# Substitutions in a minibinder against a VapC family toxin

The target is a VapC family toxin from a type II toxin-antitoxin system of Micrococcaceae.

Target sequence: MIIYVDTSAALKLVVEETESTAVAEYLSTAAHEANHLVASMLLHTELHCAGKRRDLPAQLINTVLAGINLVDLARSDLLYAPAMPGKLHSADAIHLATAIRLQTDVLVAYDVELVTAATDARLKALSPGGPR

Starting design, an 88-residue minibinder: QERRFRREMLEIFRLVSPSLDEEDLEELFRRLERLAENNPSAEALAKAMIEFFKERFKLRLTATQYFVLGVAAQEYLEWRERRRRRRR

Predicted complex (target, then binder):
């Protein structure tokens, strides 16, 4: 199974929040069962920037990212992103376009607009430990 | 190669417990090598790391620390694979 990890999910692996235990458990179990955790290089930028704003060690961010297979963004991701369903912010639209290009089986995300857009685009979305 | 790997693992393990020293690392590696004799999964290695930190440092692991140890287990397994292919 190919699992696309959105930045909102990856952030919970470096900042303890209510859903952090559930997402860490879900992703660790998936990785141990030979599933593939994937994201684009956009996650690299977003997670490092978010960590910097929170004064988190870069080594922590690097270690968490090492658990996720990061692929390059394609020009097509950026061109296709505006056609995604809903009214997504740019980063979320790019994540969704990339997740679709990578033929991911599941998007793990917590932003309601992104989860809804993914479902509308026929991509399964999960928010481990979330109410939605 | 071994010195670089040890330094990398030490840095990762210190994300879980900053007080981890060389003796702690040696004891942890002894446990992991004993377990690896039986063709370990990454899950088994991660569990052994988790138990080591819980016992040695009396830690309740956060979600972050749990995920970090999962990454460390994968890196340890990959390093063993590289070492075995070089036939040392």
């Amino acid at each position: 199974m190919i699992i696309y990890v959105d930045t909102s999910a990856a952030l919970k692996l470096v900042v303890e929040e209510t859903e952090s235990t559930a997402v860490a458990e879900y992703l660790s179990t998936a990785a141990h069962e030979a599933n593939h955790l994937v994201a684009s290089m956009l996650l690299h930028t977003e997670l490092h920037c978010a960590g910097k704003r929170r004064d988190l060690p870069a080594q922590l961010i690097n270690t968490v990212l090492a658990g996720i297979n990061l692929v390059d963004l394609a020009r097509s991701d950026l061109l296709y992103a505006p056609a995604m369903p809903g009214k997504l912010h740019s980063a979320d639209a790019i994540h969704l376009a990339t997740a679709i290009r990578l033929q991911t089986d599941v998007l793990v995300a917590y932003d309601v607009e992104l989860v809804t857009a993914a479902t509308d685009a026929r991509l399964k979305a999960l928010s481990p430990g979330g109410p939605r | 190669q071994e010195r670089r790997f040890r330094r990398e693992m030490l840095e990762i393990f210190r994300l879980v417990s900053p007080s981890l020293d060389e003796e702690d690392l040696e004891e942890l590696f002894r446990r992991l090598e004993r377990l690896a004799e039986n063709n370990p999964s990454a899950e088994a290695l991660a569990k052994a790391m988790i138990e080591f930190f819980k016992e040695r440092f009396k830690l309740r692991l956060t979600a972050t620390q749990y995920f970090v140890l999962g990454v460390a287990a994968q890196e340890y397994l990959e390093w063993r694979e590289r070492r075995r292919r070089r036939r040392r």

The site is largely helical. The binder's first helix lies against target Q59, L60 and T63, while its fourth meets target L13, T63 and V64 and begins beside the target's loop residue E16. Its third helix reaches target H32. All structures and binding outcomes here come from computation rather than measurement.

## Candidate 1: T62→V and V71→Y

Binder T62, in the loop before helix 4, hydrogen-bonds to target E16, and binder V71 rests on target T63. The modelled interaction gets much weaker, and no reliable bound structure emerges. Valine lacks threonine's hydroxyl and tyrosine may crowd the interface, but their effects cannot be separated.

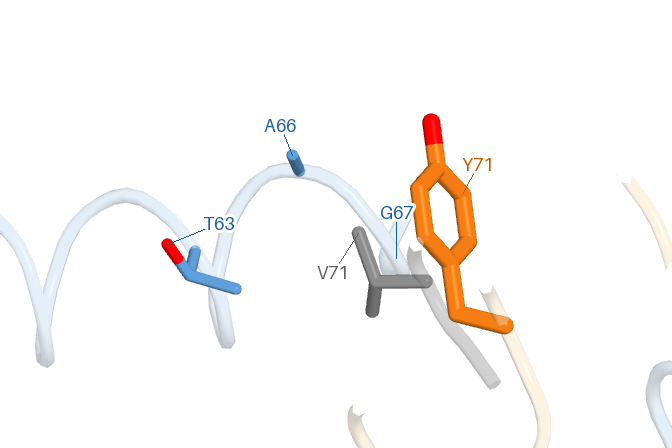
V71→Y near target T63, A66 and G67, with the old side chain gray, the new one orange and target residues blue. Here and below, any dashes link polar atoms that lie close in one sampled model; the text follows the consensus of the predictions, so the two can differ.

## Candidate 2: E43→L and T64→F

Binder E43 lies against target H32. Binder T64, early in helix 4, touches target L13 and L60 and hydrogen-bonds to E16 and the L13 backbone. The calculation strongly disfavors the pair and cannot place the binder with confidence. A bulky ring without a hydroxyl probably fits threonine's niche poorly, although E43→L may contribute.

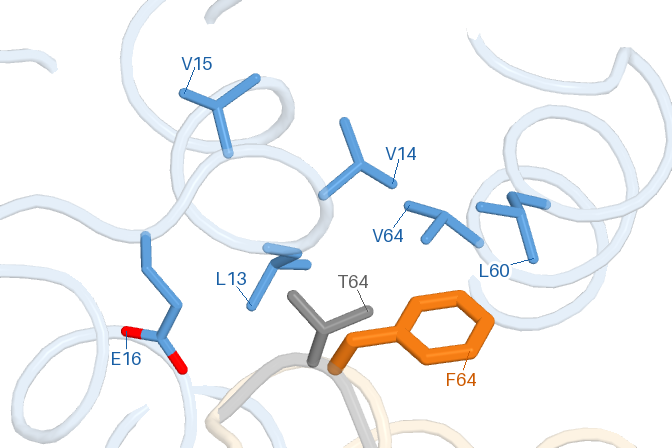
T64→F with target L13, V14, V15, E16, L60 and V64.

## Candidate 3: E11→D

Binder E11, in helix 1, only grazes target Q59. Shortening it leaves the modelled interaction about the same, and the starting design stays. Aspartate keeps both the negative charge and the marginal contact, which may be why little changes.

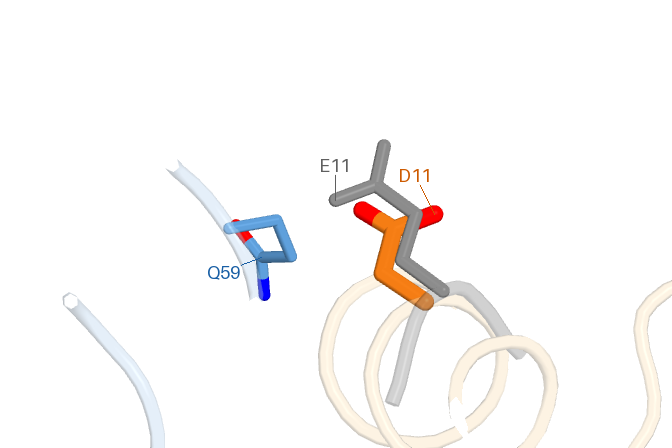
E11→D beside target Q59.

## Candidate 4: Y66→L and V71→A

In helix 4, binder Y66 has no lasting target contact at this stage, while V71 sits on target T63. This candidate is heavily disfavored by the calculation, and its placement is uncertain. Alanine may be too small to cover target T63, though that substitution is not tested alone.

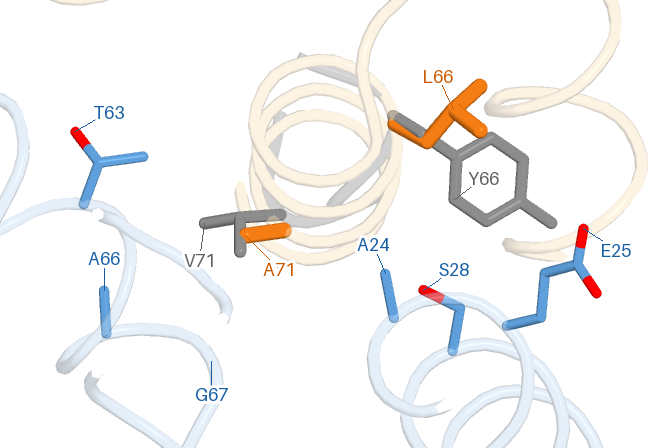
V71→A and Y66→L with target A24, E25, S28, T63, A66 and G67.

## Candidate 5: A63→G

Binder A63 opens helix 4, touching target S20 and hydrogen-bonding through its backbone to target E16. The modelled interaction gets stronger, making this the best design so far.

Glycine keeps the backbone bond and gives up the S20 contact. Binder T64 now packs against target V14 and E16, while the hydrogen bonds from binder T62 to target E16 and from binder T64 to the target L13 backbone disappear. Removing the methyl group plausibly lets the helix tip settle against the target loop.

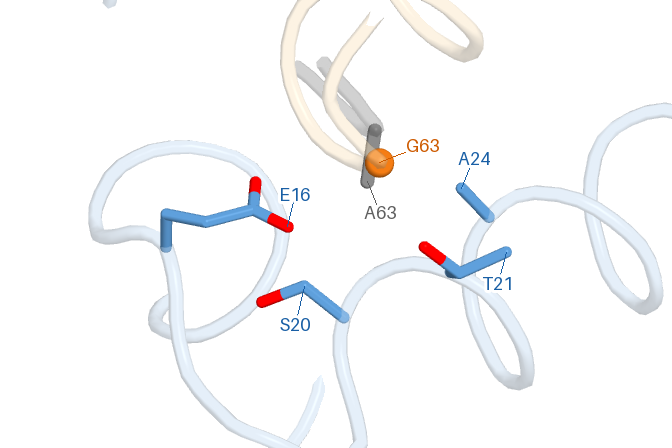
A63→G with target E16, S20, T21 and A24.

## Candidate 6: F67→M and E75→K

Binder F67, in helix 4, now nestles among target L13, A24, L27, L37 and V64, while binder E75 just brushes target A66. A much weaker modelled interaction results. Methionine retains only L13 from that hydrophobic patch, and lysine stays peripheral. Binder T64 also loses its packing on target V14 and E16. Loss of the broad aromatic ring is the likelier cause.

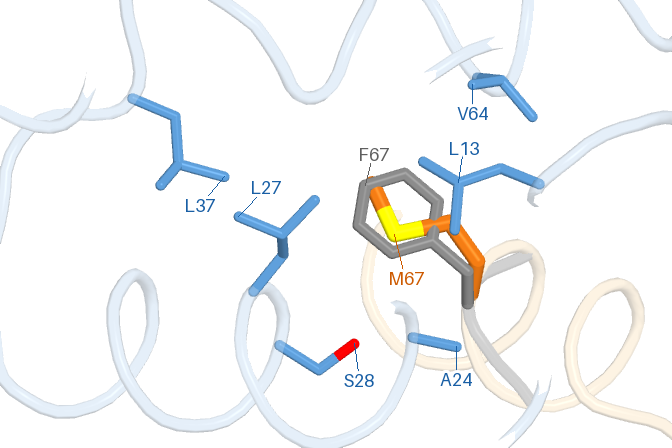
F67→M with target L13, A24, L27, S28, L37 and V64.

## Candidate 7: T62→K and F67→Y

Binder T62 leans on target E16, and binder F67 covers the hydrophobic patch. The calculation shows no clear preference, so neither substitution is kept. Lysine still contacts E16. Tyrosine keeps target L13, A24 and V64 and hydrogen-bonds to the V64 backbone, perhaps offsetting the lost contacts with L27 and L37.

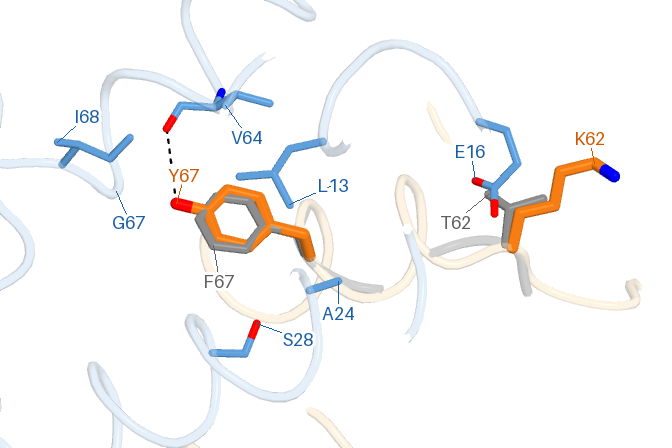
F67→Y and T62→K with target L13, E16, A24, S28, V64, G67 and I68.

## Candidate 8: Q74→S

Binder Q74, in helix 4, hardly reaches target H32. With serine the modelled interaction is essentially unchanged, and glutamine stays. Serine is just as marginal, suggesting that this side chain contributes little. Elsewhere, binder Y66 gains contact with target S28.

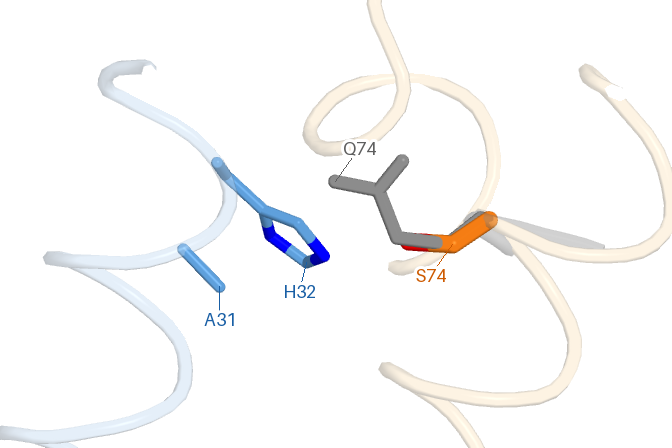
Q74→S near target A31 and H32.

## Candidate 9: E11→T and L15→M

In helix 1, binder E11 skims target Q59, while binder L15 packs against target Q59, L60 and T63. The modelled interaction gets weaker. Both new residues keep those contacts, but binder T64 loses its hydrogen bonds to target E16 and its contact with V14, regaining the bond to the L13 backbone. The changes may shift how the whole binder sits.

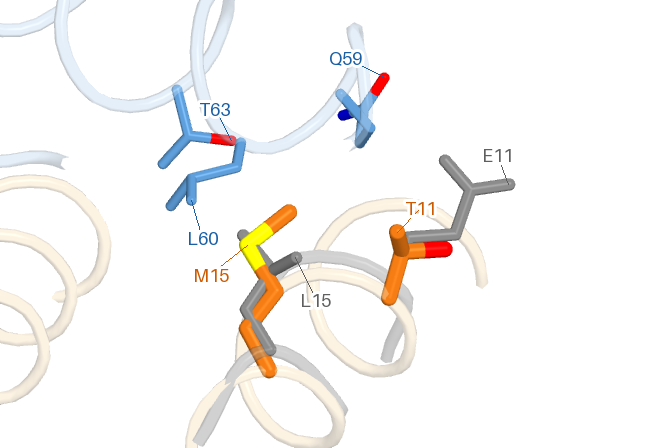
L15→M and E11→T with target Q59, L60 and T63.

## Candidate 10: E11→N and E43→K

Binder E11 and E43 now make only glancing contact with target Q59 and H32, respectively. The pair is favored by the calculation, and both substitutions join A63→G in the best design so far.

The new residues remain peripheral, with K43 also approaching target E33. Binder Y66 gains target S28, and binder T64 trades packing on target V14 and E16 for a bond to the L13 backbone. Removing negative charge and adding a lysine may suit this acidic target, but neither substitution can be credited alone.

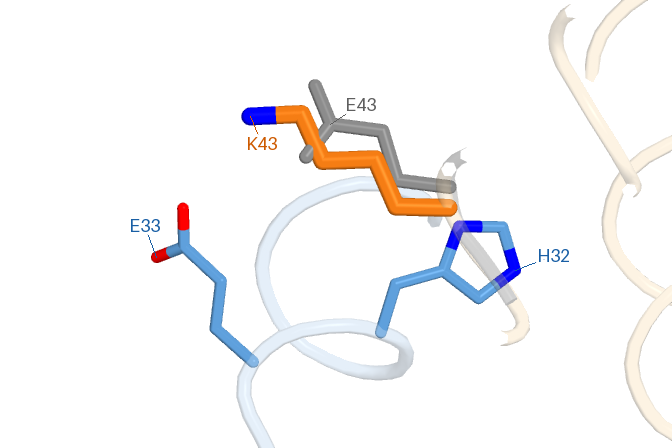
E43→K near target H32 and E33.

## Candidate 11: F67→E and Q74→N

Binder F67 contacts target L13, A24, L27, L37 and V64, while binder Q74 grazes target H32. The modelled interaction weakens sharply, leaving no dependable bound arrangement. Burying a carboxylate among nonpolar side chains is costly, so F67→E is the main suspect.

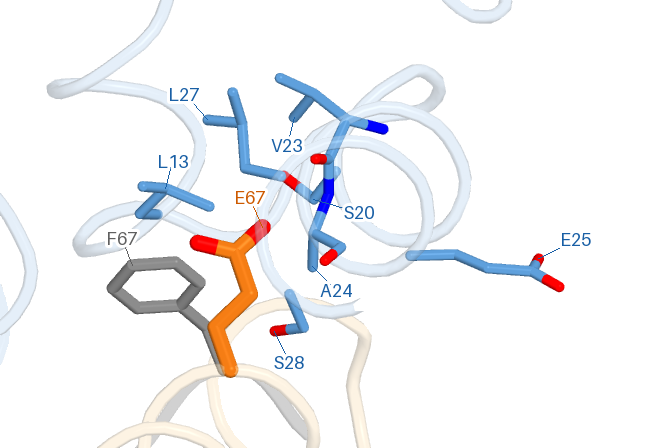
F67→E laid onto the earlier design's pose, with target L13, S20, V23, A24, E25, L27 and S28.

## Candidate 12: A42→S

Binder A42, in helix 3, rests against target H32. The calculation is indifferent to serine, which is not kept. Its hydroxyl bonds to H32, and binder K43 packs there too, but the backbone of binder G70 loses its bond to that histidine. The exchange appears to cancel out.

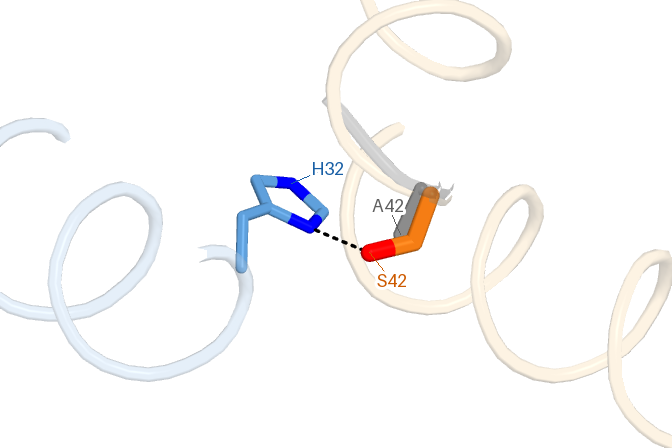
A42→S beside target H32.

## Candidate 13: L69→V

Binder L69, in helix 4, makes no sustained contact with the target. Valine strengthens the modelled interaction and is carried into the best design so far.

It has no steady target contact either, so any effect is presumably indirect. Binder N11 now packs against target Q59, binder T62 bonds to target E16, and binder T64 gains target V14 while losing its bond to the L13 backbone. The smaller side chain may adjust how helix 4 sits within the binder.

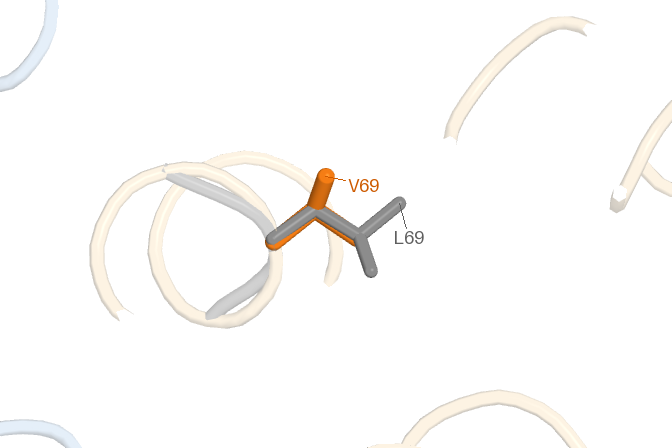
L69→V, with no target residue close enough to draw.

## Candidate 14: A42→S

Binder A42 still touches target H32 in the design carrying V69. The modelled interaction holds level, and alanine stays. Serine again bonds to H32 at the expense of binder G70. Even an added bond from binder Q74 to the target A31 backbone brings no clear gain.

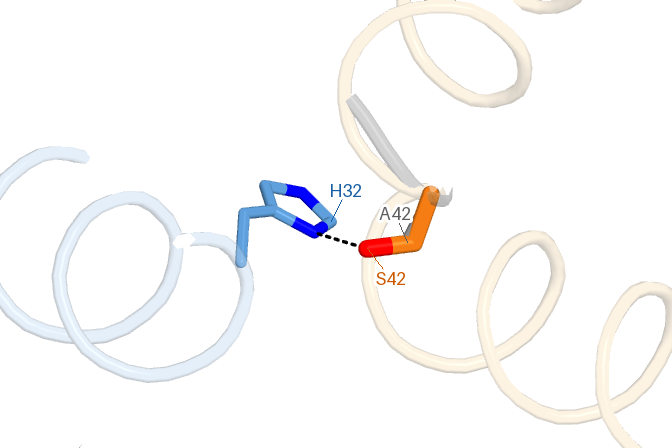
A42→S with target H32.

## Candidate 15: Y66→L

Binder Y66 now lies across target A24, E25 and S28. Leucine is neither favored nor disfavored by the calculation and is not adopted. It only skims those residues and target T21, so the ring's packing seems dispensable. This also points toward V71→A in candidate 4, although the surrounding design differs.

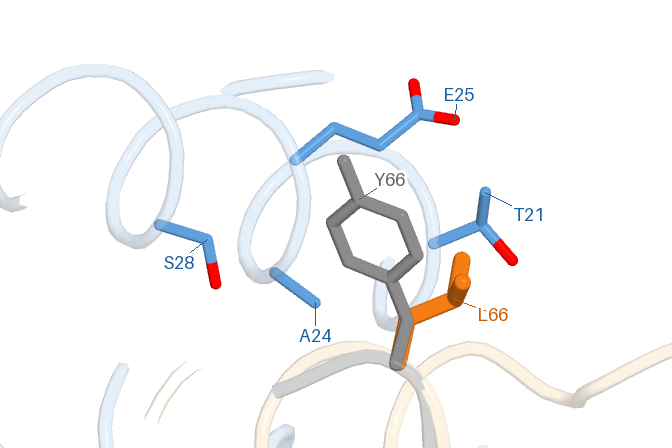
Y66→L with target T21, A24, E25 and S28.

## Candidate 16: R82→A

Binder R82, late in helix 4, has no persistent target contact. The modelled interaction scarcely changes, and arginine remains. Alanine makes no contact either, as expected for a position outside the interface.

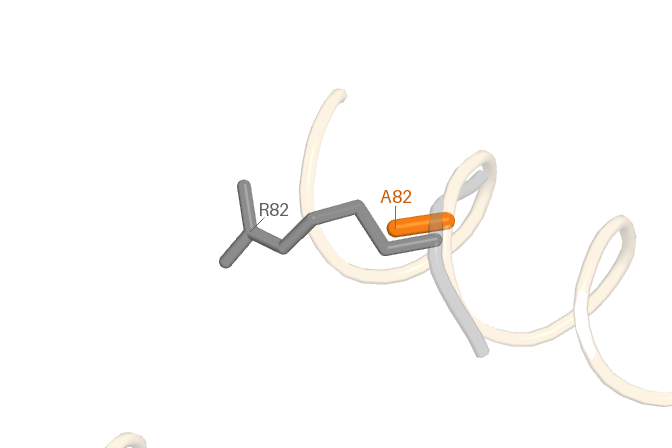
R82→A, with no target residue near enough to show.

## Candidate 17: G70→H

Binder G70, in helix 4, hydrogen-bonds through its backbone to target H32. The calculation rates histidine about equally, so glycine stays. Histidine touches target S28 and bonds to H32, but binder A42 loses target H32 and binder F67 loses target L27. Gains and losses seem to balance.

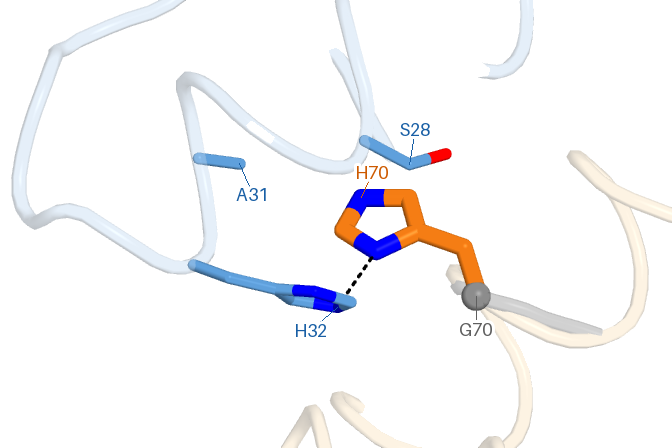
G70→H with target S28, A31 and H32.

## Candidate 18: I12→S and V68→L

Binder I12, in helix 1, and V68, in helix 4, both press on target T63. The modelled interaction becomes far weaker, with no trustworthy placement of the binder. Serine removes nonpolar surface and leucine adds bulk, and either could upset the fit around T63.

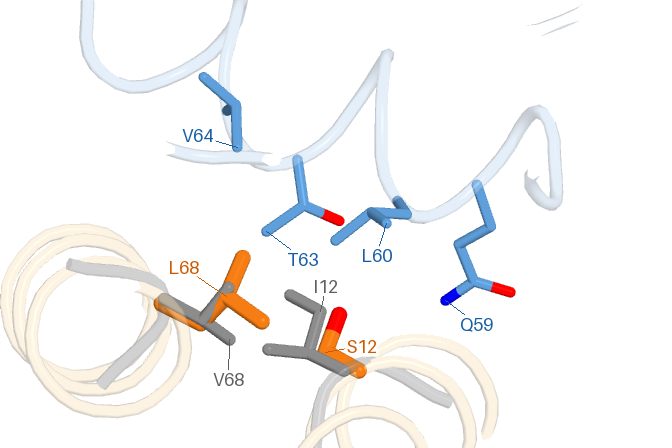
V68→L and I12→S with target Q59, L60, T63 and V64.

## The final design

The best design overall is candidate 13, carrying E11→N, E43→K, A63→G and L69→V. Its modelled interaction is far stronger than the starting design's, and its interface is predicted with confidence.

Final sequence: QERRFRREMLNIFRLVSPSLDEEDLEELFRRLERLAENNPSAKALAKAMIEFFKERFKLRLTGTQYFVVGVAAQEYLEWRERRRRRRR

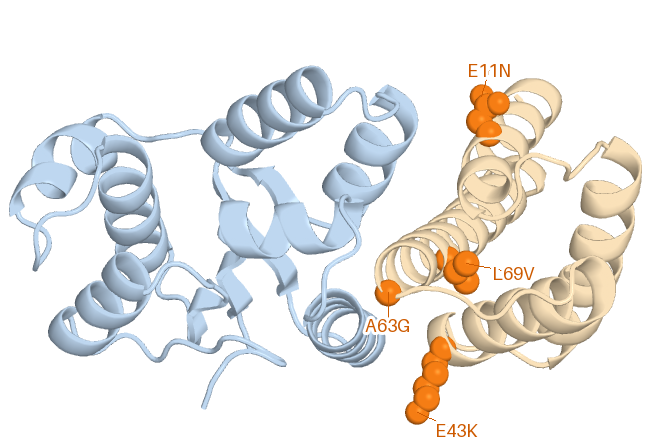
The final complex, with the target pale blue, the binder pale orange and side chains that differ from the start as orange spheres.

## What this target wants from a binder

The predictions favor an aromatic ring at binder position 67, facing target L13, A24, L27, L37 and V64. Phenylalanine serves and tyrosine appears tolerated, while candidates carrying methionine or glutamate there fare much worse.

Around target T63, they favor the aliphatic set of binder I12, L15, V68 and V71. At target E16, they favor glycine at binder position 63, followed by the small, hydrogen-bonding T64. Resizing the aliphatic residues, making them polar or placing a ring at binder position 64 looks risky, though all that evidence comes from paired substitutions.

The rim is more forgiving. Binder A42 and G70 meet target H32, and binder Y66 covers target A24, E25 and S28, yet each accepts a replacement with little predicted change. The calculation does prefer binder N11 and K43 together over the glutamates, and valine over leucine at binder position 69, away from direct contact.